Student: What is the target, and where does the binder sit?

Tutor: It is a DNA-binding transcriptional regulator of the HxlR family, from Bacteroidota, possibly just one domain. A nanobody is modelled against a helical stretch near its C-terminus. All structures and changes in binding here come from prediction, not experiment.

Student: These are the sequences, numbered sequentially along each chain rather than by an antibody scheme.

Target: MDLVEPISHQACTGMLTAVGDSLYVIGGKWKLRVIVALRGGNKRFNEIQRTLDGISARVLSSELKELEMNGFVKRIVHTQSPVVVEYQITDYAGTLNEVLQALAEWGTQHRDKIRRER

Starting nanobody: QVQLQESGGGLVQPGGSLRLSCAASGFTFSSYFMRWYRQAPGEEREFVAFITPKLRITNYADSVKGRFTISRDNGKNTLYLQMNSLKPEDTAVYFCVASLDYEDRSWGQGTQVTVSS

Co-folded model of the target and the binder:
Amino acid sequence: MDLVEPISHQACTGMLTAVGDSLYVIGGKWKLRVIVALRGGNKRFNEIQRTLDGISARVLSSELKELEMNGFVKRIVHTQSPVVVEYQITDYAGTLNEVLQALAEWGTQHRDKIRRER
Amino acid sequence: QVQLQESGGGLVQPGGSLRLSCAASGFTFSSYFMRWYRQAPGEEREFVAFITPKLRITNYADSVKGRFTISRDNGKNTLYLQMNSLKPEDTAVYFCVASLDYEDRSWGQGTQVTVSS
């Protein structure tokens, strides 16, 4: 039956802590999707909002502030007339590339399974 | 343009094994979700197995679980299906299927597998 062996109590506790730390920083509905939206290049606020269908401006503003505080997104202000504000993914956000790949692959396989089962 | 060519089908006795291959070209194979489907005479195409591009997460139809193994070699642009403990009900044309997502599927020509006593 099992290609996956039960993990030890210590390994289980360590995994719970690490997953908790991850979700604290990048959890929720929108943070990782904002990062994905910015992987295609710098965007202004309304461009991000259009890419993320269904996010309110209030929620997007909050998510961007948290992502900036945690070092994943940089807010760039161009002070020439007119003033333009863009958001840019940081090099540190690159450490999430495999996490994003895993979520995308798992999410796709799950959606495919659900559609087959109806 | 997606090109998929299956091979490795044939006639085999019940309990035997076959390994199907699907050679892929015309696209970035390592970015595509890959599937095997099969179709017996007079029946609709039936899902067999699924594998994701880079993490190789797999899923199988209940009827083949434990007997069939899907795999891929991204360096050789090739998808595989190892079929063990074959039964007469596994007789079908087997299709290699590629997509970037679940809706834009490209299908191969198929390879015949016949399991007969």

Each design is compared with the best so far, the reference. What does F33→I do in CDR1?

Tutor: It is predicted to weaken binding. F33 rests against the target's E105 and T108, while the isoleucine design cannot be placed reliably. A flat ring may cover that surface better than a branched chain.

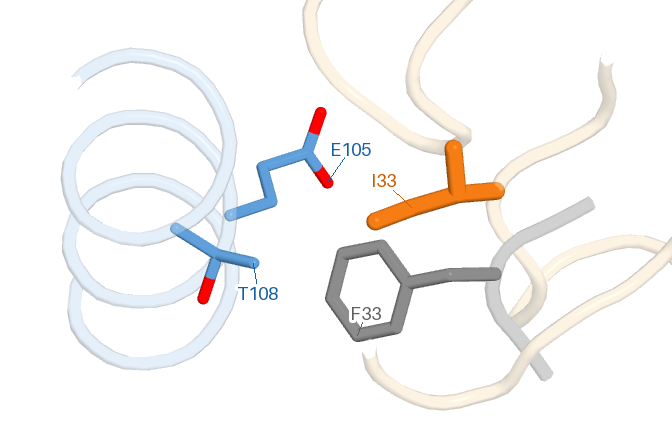
F33→I by the target's E105 and T108, with the old side chain gray, the new one orange and target residues blue. Throughout, dashed lines are the polar contacts of just the one model drawn; only those that persist from model to model count as bonds in the text.

Student: And L55→W, in CDR2?

Tutor: Predicted affinity falls. L55 touches the target's A102 and E105, and its backbone hydrogen-bonds to E105. Tryptophan yields no trustworthy pose, perhaps because its double ring is too bulky.

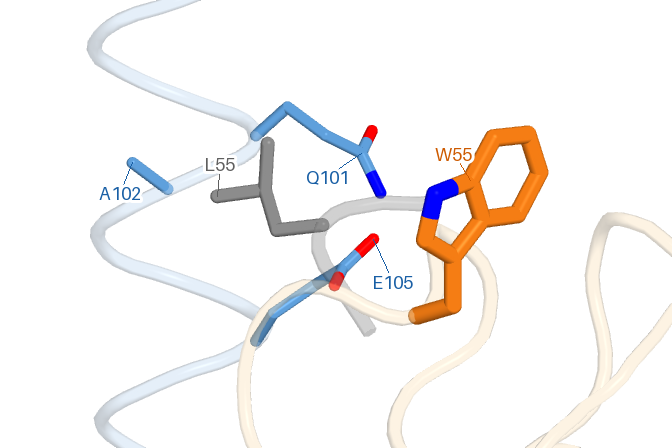
L55→W laid onto the earlier pose, near the target's Q101, A102 and E105.

Student: What about D101→E, in CDR3?

Tutor: It ranks better and becomes the reference. The aspartate has no stable contact, whereas the longer glutamate grazes the target's A104 and T108. The binder's Y102 also stops leaning on the target's R115, so the contacts hardly explain the gain.

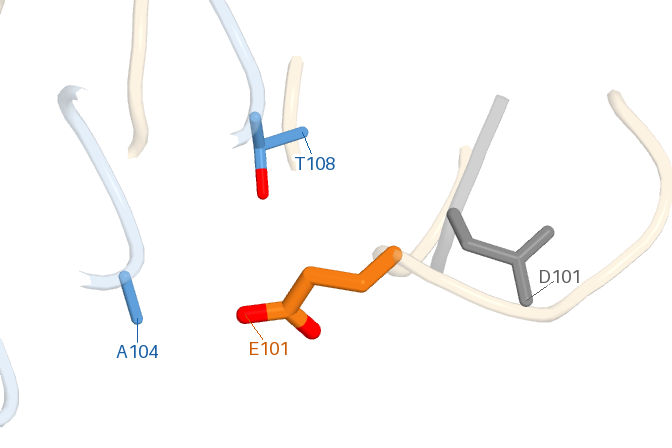
D101→E by the target's A104 and T108.

Student: How does R35→Y fare in CDR1?

Tutor: The predicted effect is strongly negative. R35 forms a salt bridge with the target's D112, and with tyrosine the pose is uncertain. The substitution both removes a charge and adds a rigid ring, which may not fit here.

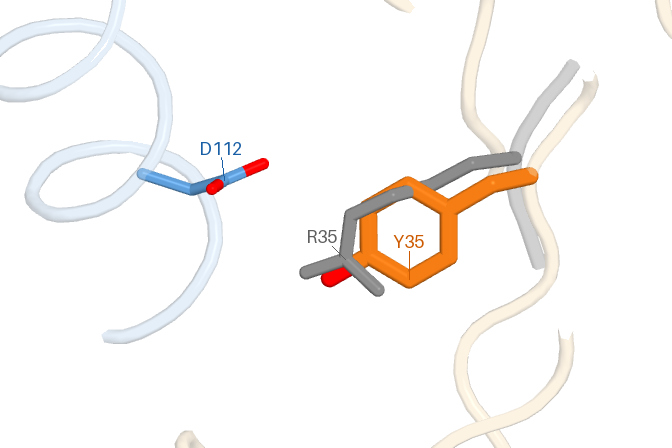
R35→Y by the target's D112.

Student: What happens with L55→Q?

Tutor: Predicted affinity falls sharply, and no dependable pose emerges. Leucine offers a nonpolar surface to the target's A102 and the hydrocarbon part of E105, and a polar amide probably does that poorly.

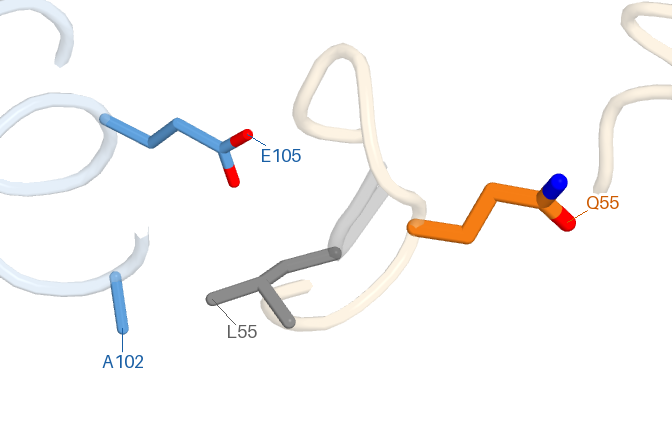
L55→Q by the target's A102 and E105.

Student: And I57→D, also in CDR2?

Tutor: It ranks far worse, without a reliable placement. I57 lies against the target's E105, W106 and Q109. Aspartate would take away a hydrophobic contact and put negative charge near E105, both plausible costs.

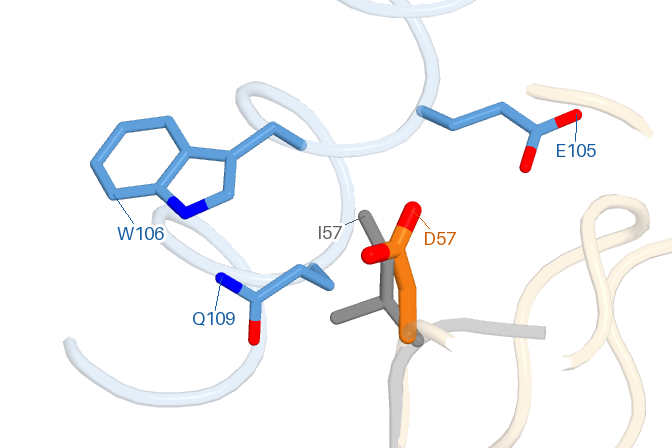
I57→D laid onto the earlier pose, near the target's E105, W106 and Q109.

Student: What does F50→E do in that loop?

Tutor: Predicted affinity is about unchanged, so the reference stays. F50 contacts the target's Q109 and D112. Glutamate forms a salt bridge with R116 but sits near the like-charged D112. The binder's K54 gains a salt bridge to E98, while its N59 loses a hydrogen bond to R116 and its R105 loses a salt bridge to D112. These may simply cancel.

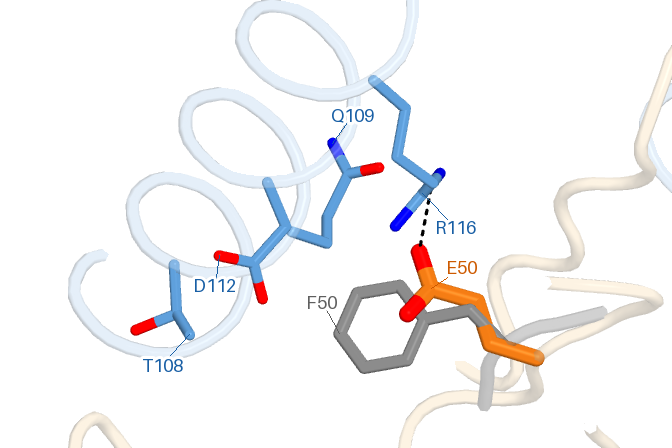
F50→E among the target's T108, Q109, D112 and R116.

Student: How about P53→V, in CDR2?

Tutor: That is computed to be unfavorable. P53 touches the target's E105, and the valine design has no settled pose. Proline restricts the backbone, so it may hold this loop in shape.

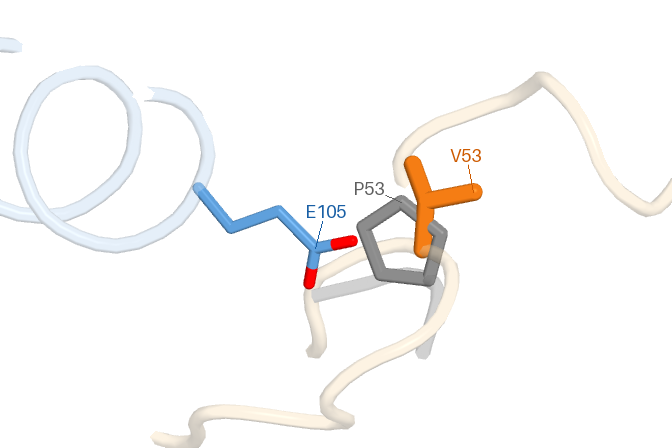
P53→V by the target's E105.

Student: And P53→V + R105→I, the latter in CDR3?

Tutor: The pair ranks far worse, again with an uncertain pose. Besides the proline's contact, it removes the binder's R105, which pairs with the target's D112. The drop exceeds that for valine alone, so isoleucine seems to add harm, though not necessarily through the lost charge.

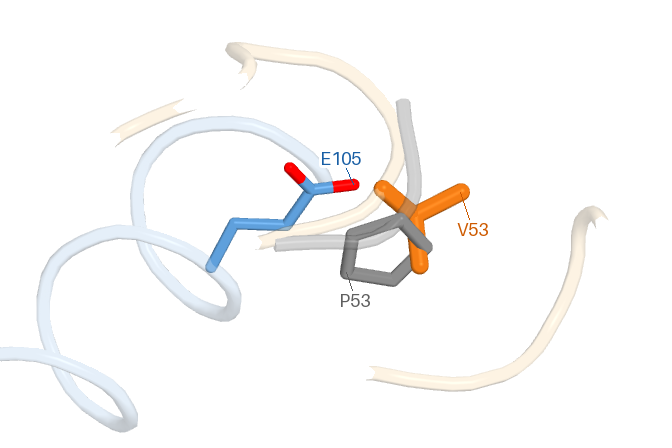
P53→V laid onto the earlier pose, near the target's E105.

Student: What comes of F50→H + N59→Q, both in CDR2?

Tutor: Together they are predicted to weaken binding greatly. In the reference, F50 meets the target's Q109 and D112, and N59 hydrogen-bonds to Q109 and R116. With no dependable new pose and both changed at once, neither can be singled out.

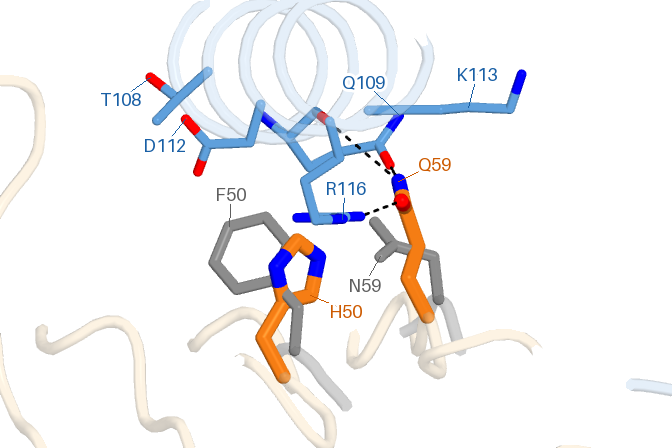
F50→H + N59→Q among the target's T108, Q109, D112, K113 and R116.

Student: And L55→N + E101→R?

Tutor: Predicted affinity drops steeply, and the binder cannot be placed with confidence. Asparagine puts an amide where leucine meets the target's A102 and E105, echoing the glutamine design. But arginine also reverses the charge beside the target's A104 and T108, so either could be responsible.

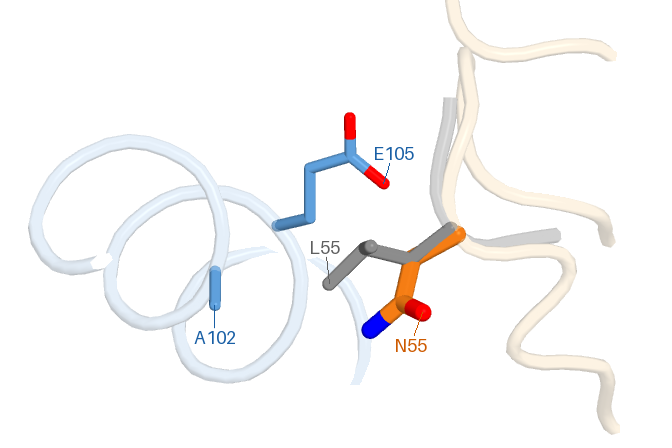
L55→N laid onto the earlier pose, near the target's A102 and E105.

Student: What about N59→Y?

Tutor: It is computed to be highly unfavorable, with no credible pose. The small asparagine hydrogen-bonds to the target's Q109 and R116, and a much larger side chain may not fit there.

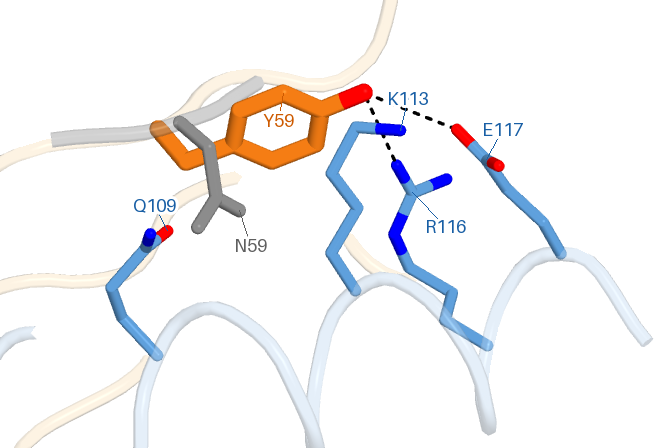
N59→Y among the target's Q109, K113, R116 and E117.

Student: How does R35→H do?

Tutor: It ranks far worse, and its pose is unresolved. Like tyrosine, histidine replaces the flexible chain that reaches the target's D112 with a ring, so shape may be the shared problem.

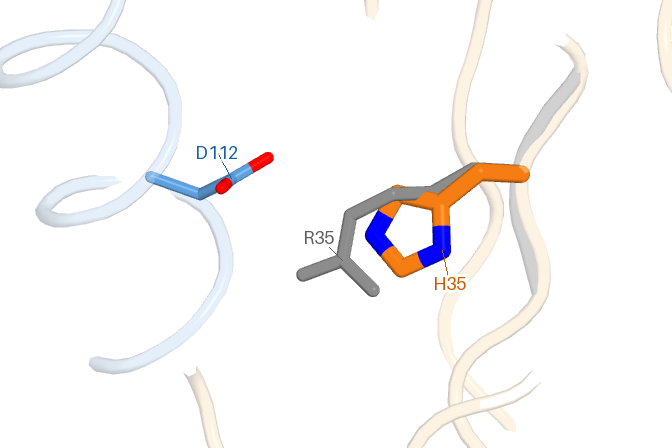
R35→H laid onto the earlier pose, near the target's D112.

Student: And L55→F?

Tutor: It is predicted to strengthen binding and becomes the reference. Phenylalanine keeps leucine's contacts with the target's A102 and E105, including the backbone hydrogen bond, and extends to E98 and Q101. The binder's K54 also gains a salt bridge to E98. A single nonpolar ring seems to cover more helix without tryptophan's bulk.

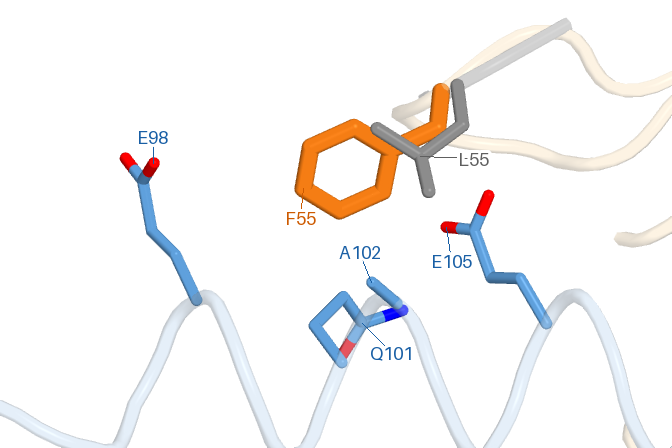
L55→F against the target's E98, Q101, A102 and E105.

Student: What does F33→W do?

Tutor: The predicted effect is negative. Tryptophan touches the target's E105 and T108 just as phenylalanine does, and the binder's E101 even gains a hydrogen bond to T108. The contacts do not account for the decline.

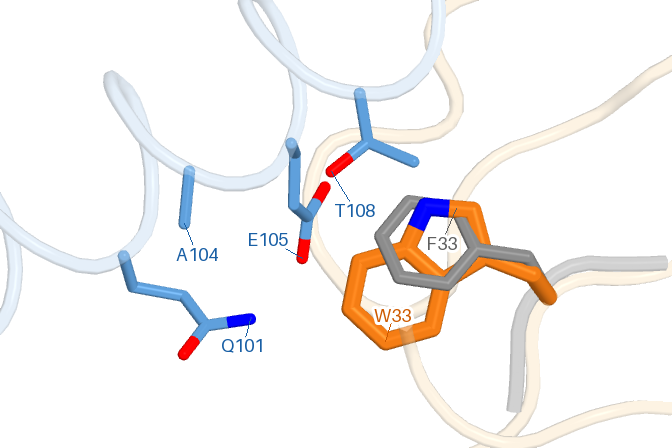
F33→W among the target's Q101, A104, E105 and T108.

Student: What about Y102→L, in CDR3?

Tutor: Predicted affinity rises, making this the reference. The tyrosine has no consistent contact by now, while leucine settles against the target's T108, R111 and D112. The binder's N59 gains contact with K113, and its F33 loses E105. The smaller side chain probably tucks against the helix more easily.

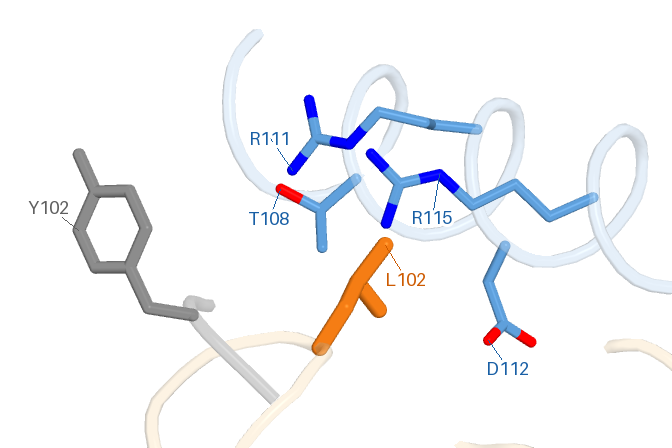
Y102→L, with the old binder laid onto the new pose, near the target's T108, R111, D112 and R115.

Student: And F50→L?

Tutor: It ranks about the same and is not kept. Leucine only brushes the target's Q109 and D112, where the ring makes fuller contact. The binder's F33 regains E105 and its T52 reaches Q109, but its L102 loses R111 and D112, apparently an even trade.

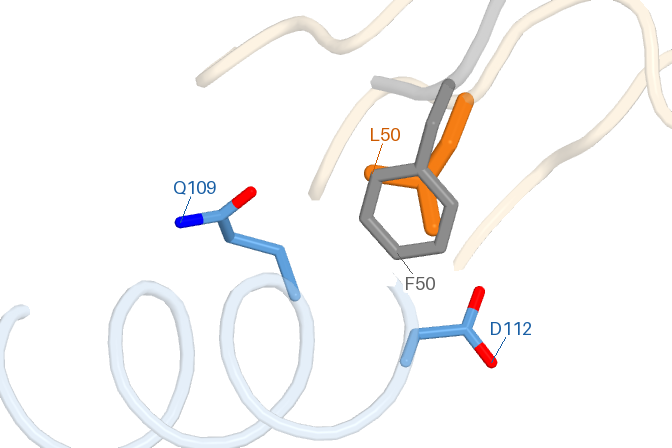
F50→L by the target's Q109 and D112.

Student: What about R35→Q + F50→L?

Tutor: The combination is computed to be favorable and becomes the reference. Q35 just skims the target's D112, giving up the salt bridge, and L50 rests on Q109. The binder's T52 and L102 also gain Q109 and its F33 regains E105, while its N59 loses K113 and R116 and its L102 loses R111.

Since F50→L alone is neutral, glutamine makes the difference, at least alongside leucine. That salt bridge is therefore dispensable here, and a slim, flexible chain may fit where rings do not.

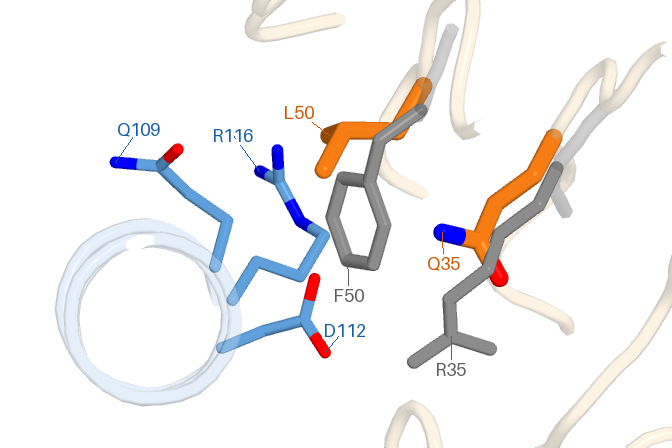
R35→Q + F50→L near the target's Q109, D112 and R116.

Student: And R105→H?

Tutor: The predicted effect is neutral, and the reference stays. Histidine makes no lasting contact, so the salt bridge to the target's D112 goes, as does the contact between the binder's F33 and the target's E105. Neither seems crucial in this design.

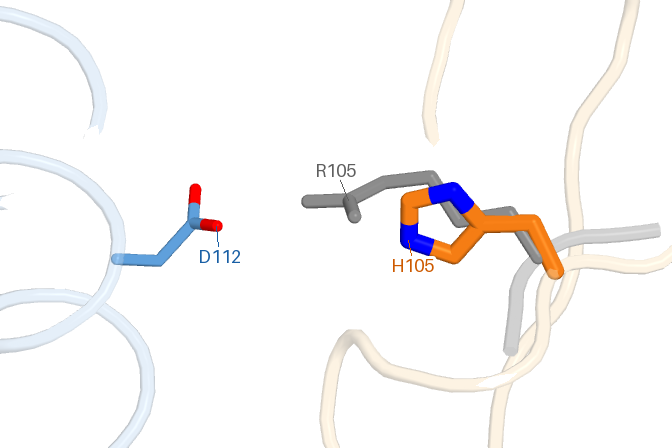
R105→H near the target's D112.

Student: Which design is best overall?

Tutor: The one carrying R35→Q + F50→L + L55→F + D101→E + Y102→L. It ranks far better than the start, though its predicted interface is only moderately confident.

Its sequence is: QVQLQESGGGLVQPGGSLRLSCAASGFTFSSYFMQWYRQAPGEEREFVALITPKFRITNYADSVKGRFTISRDNGKNTLYLQMNSLKPEDTAVYFCVASLELEDRSWGQGTQVTVSS

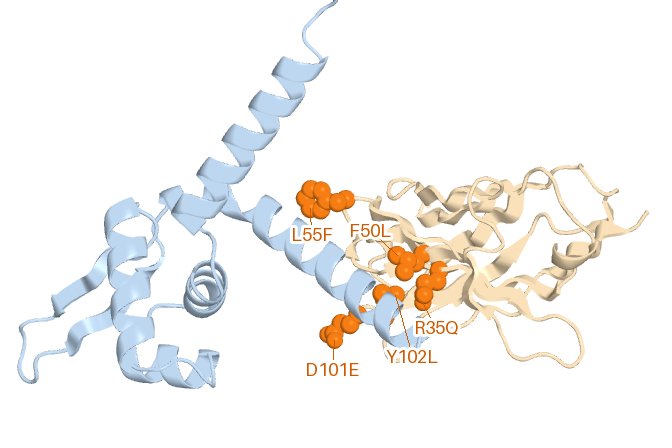
The final complex, with the target pale blue, the binder pale orange and side chains that differ from the start as orange spheres.

Student: So what does this target want from a binder?

Tutor: The predictions favor close, largely nonpolar contact along its helix, centered on the target's E105 and Q109. CDR2 carries most of it, with proline at 53, phenylalanine at 55 and isoleucine at 57. The binder's T52 and the backbone at 54 and 55 hydrogen-bond to E105, and its N59 to Q109. Elsewhere on the binder, the predictions prefer phenylalanine at 33, glutamate over aspartate at 101, leucine at 102, and glutamine at 35 paired with leucine at the fairly tolerant position 50.

Toward the ends of the site, the binder's K54 and E103 pair with the target's E98 and R115, and its framework F47 meets R116, though none is varied here. Salt bridges to D112 look negotiable. The predictions argue against rings at 35, tyrosine at 59, tryptophan at 33 or 55, isoleucine at 33, valine at 53, and polar replacements at 55 or 57.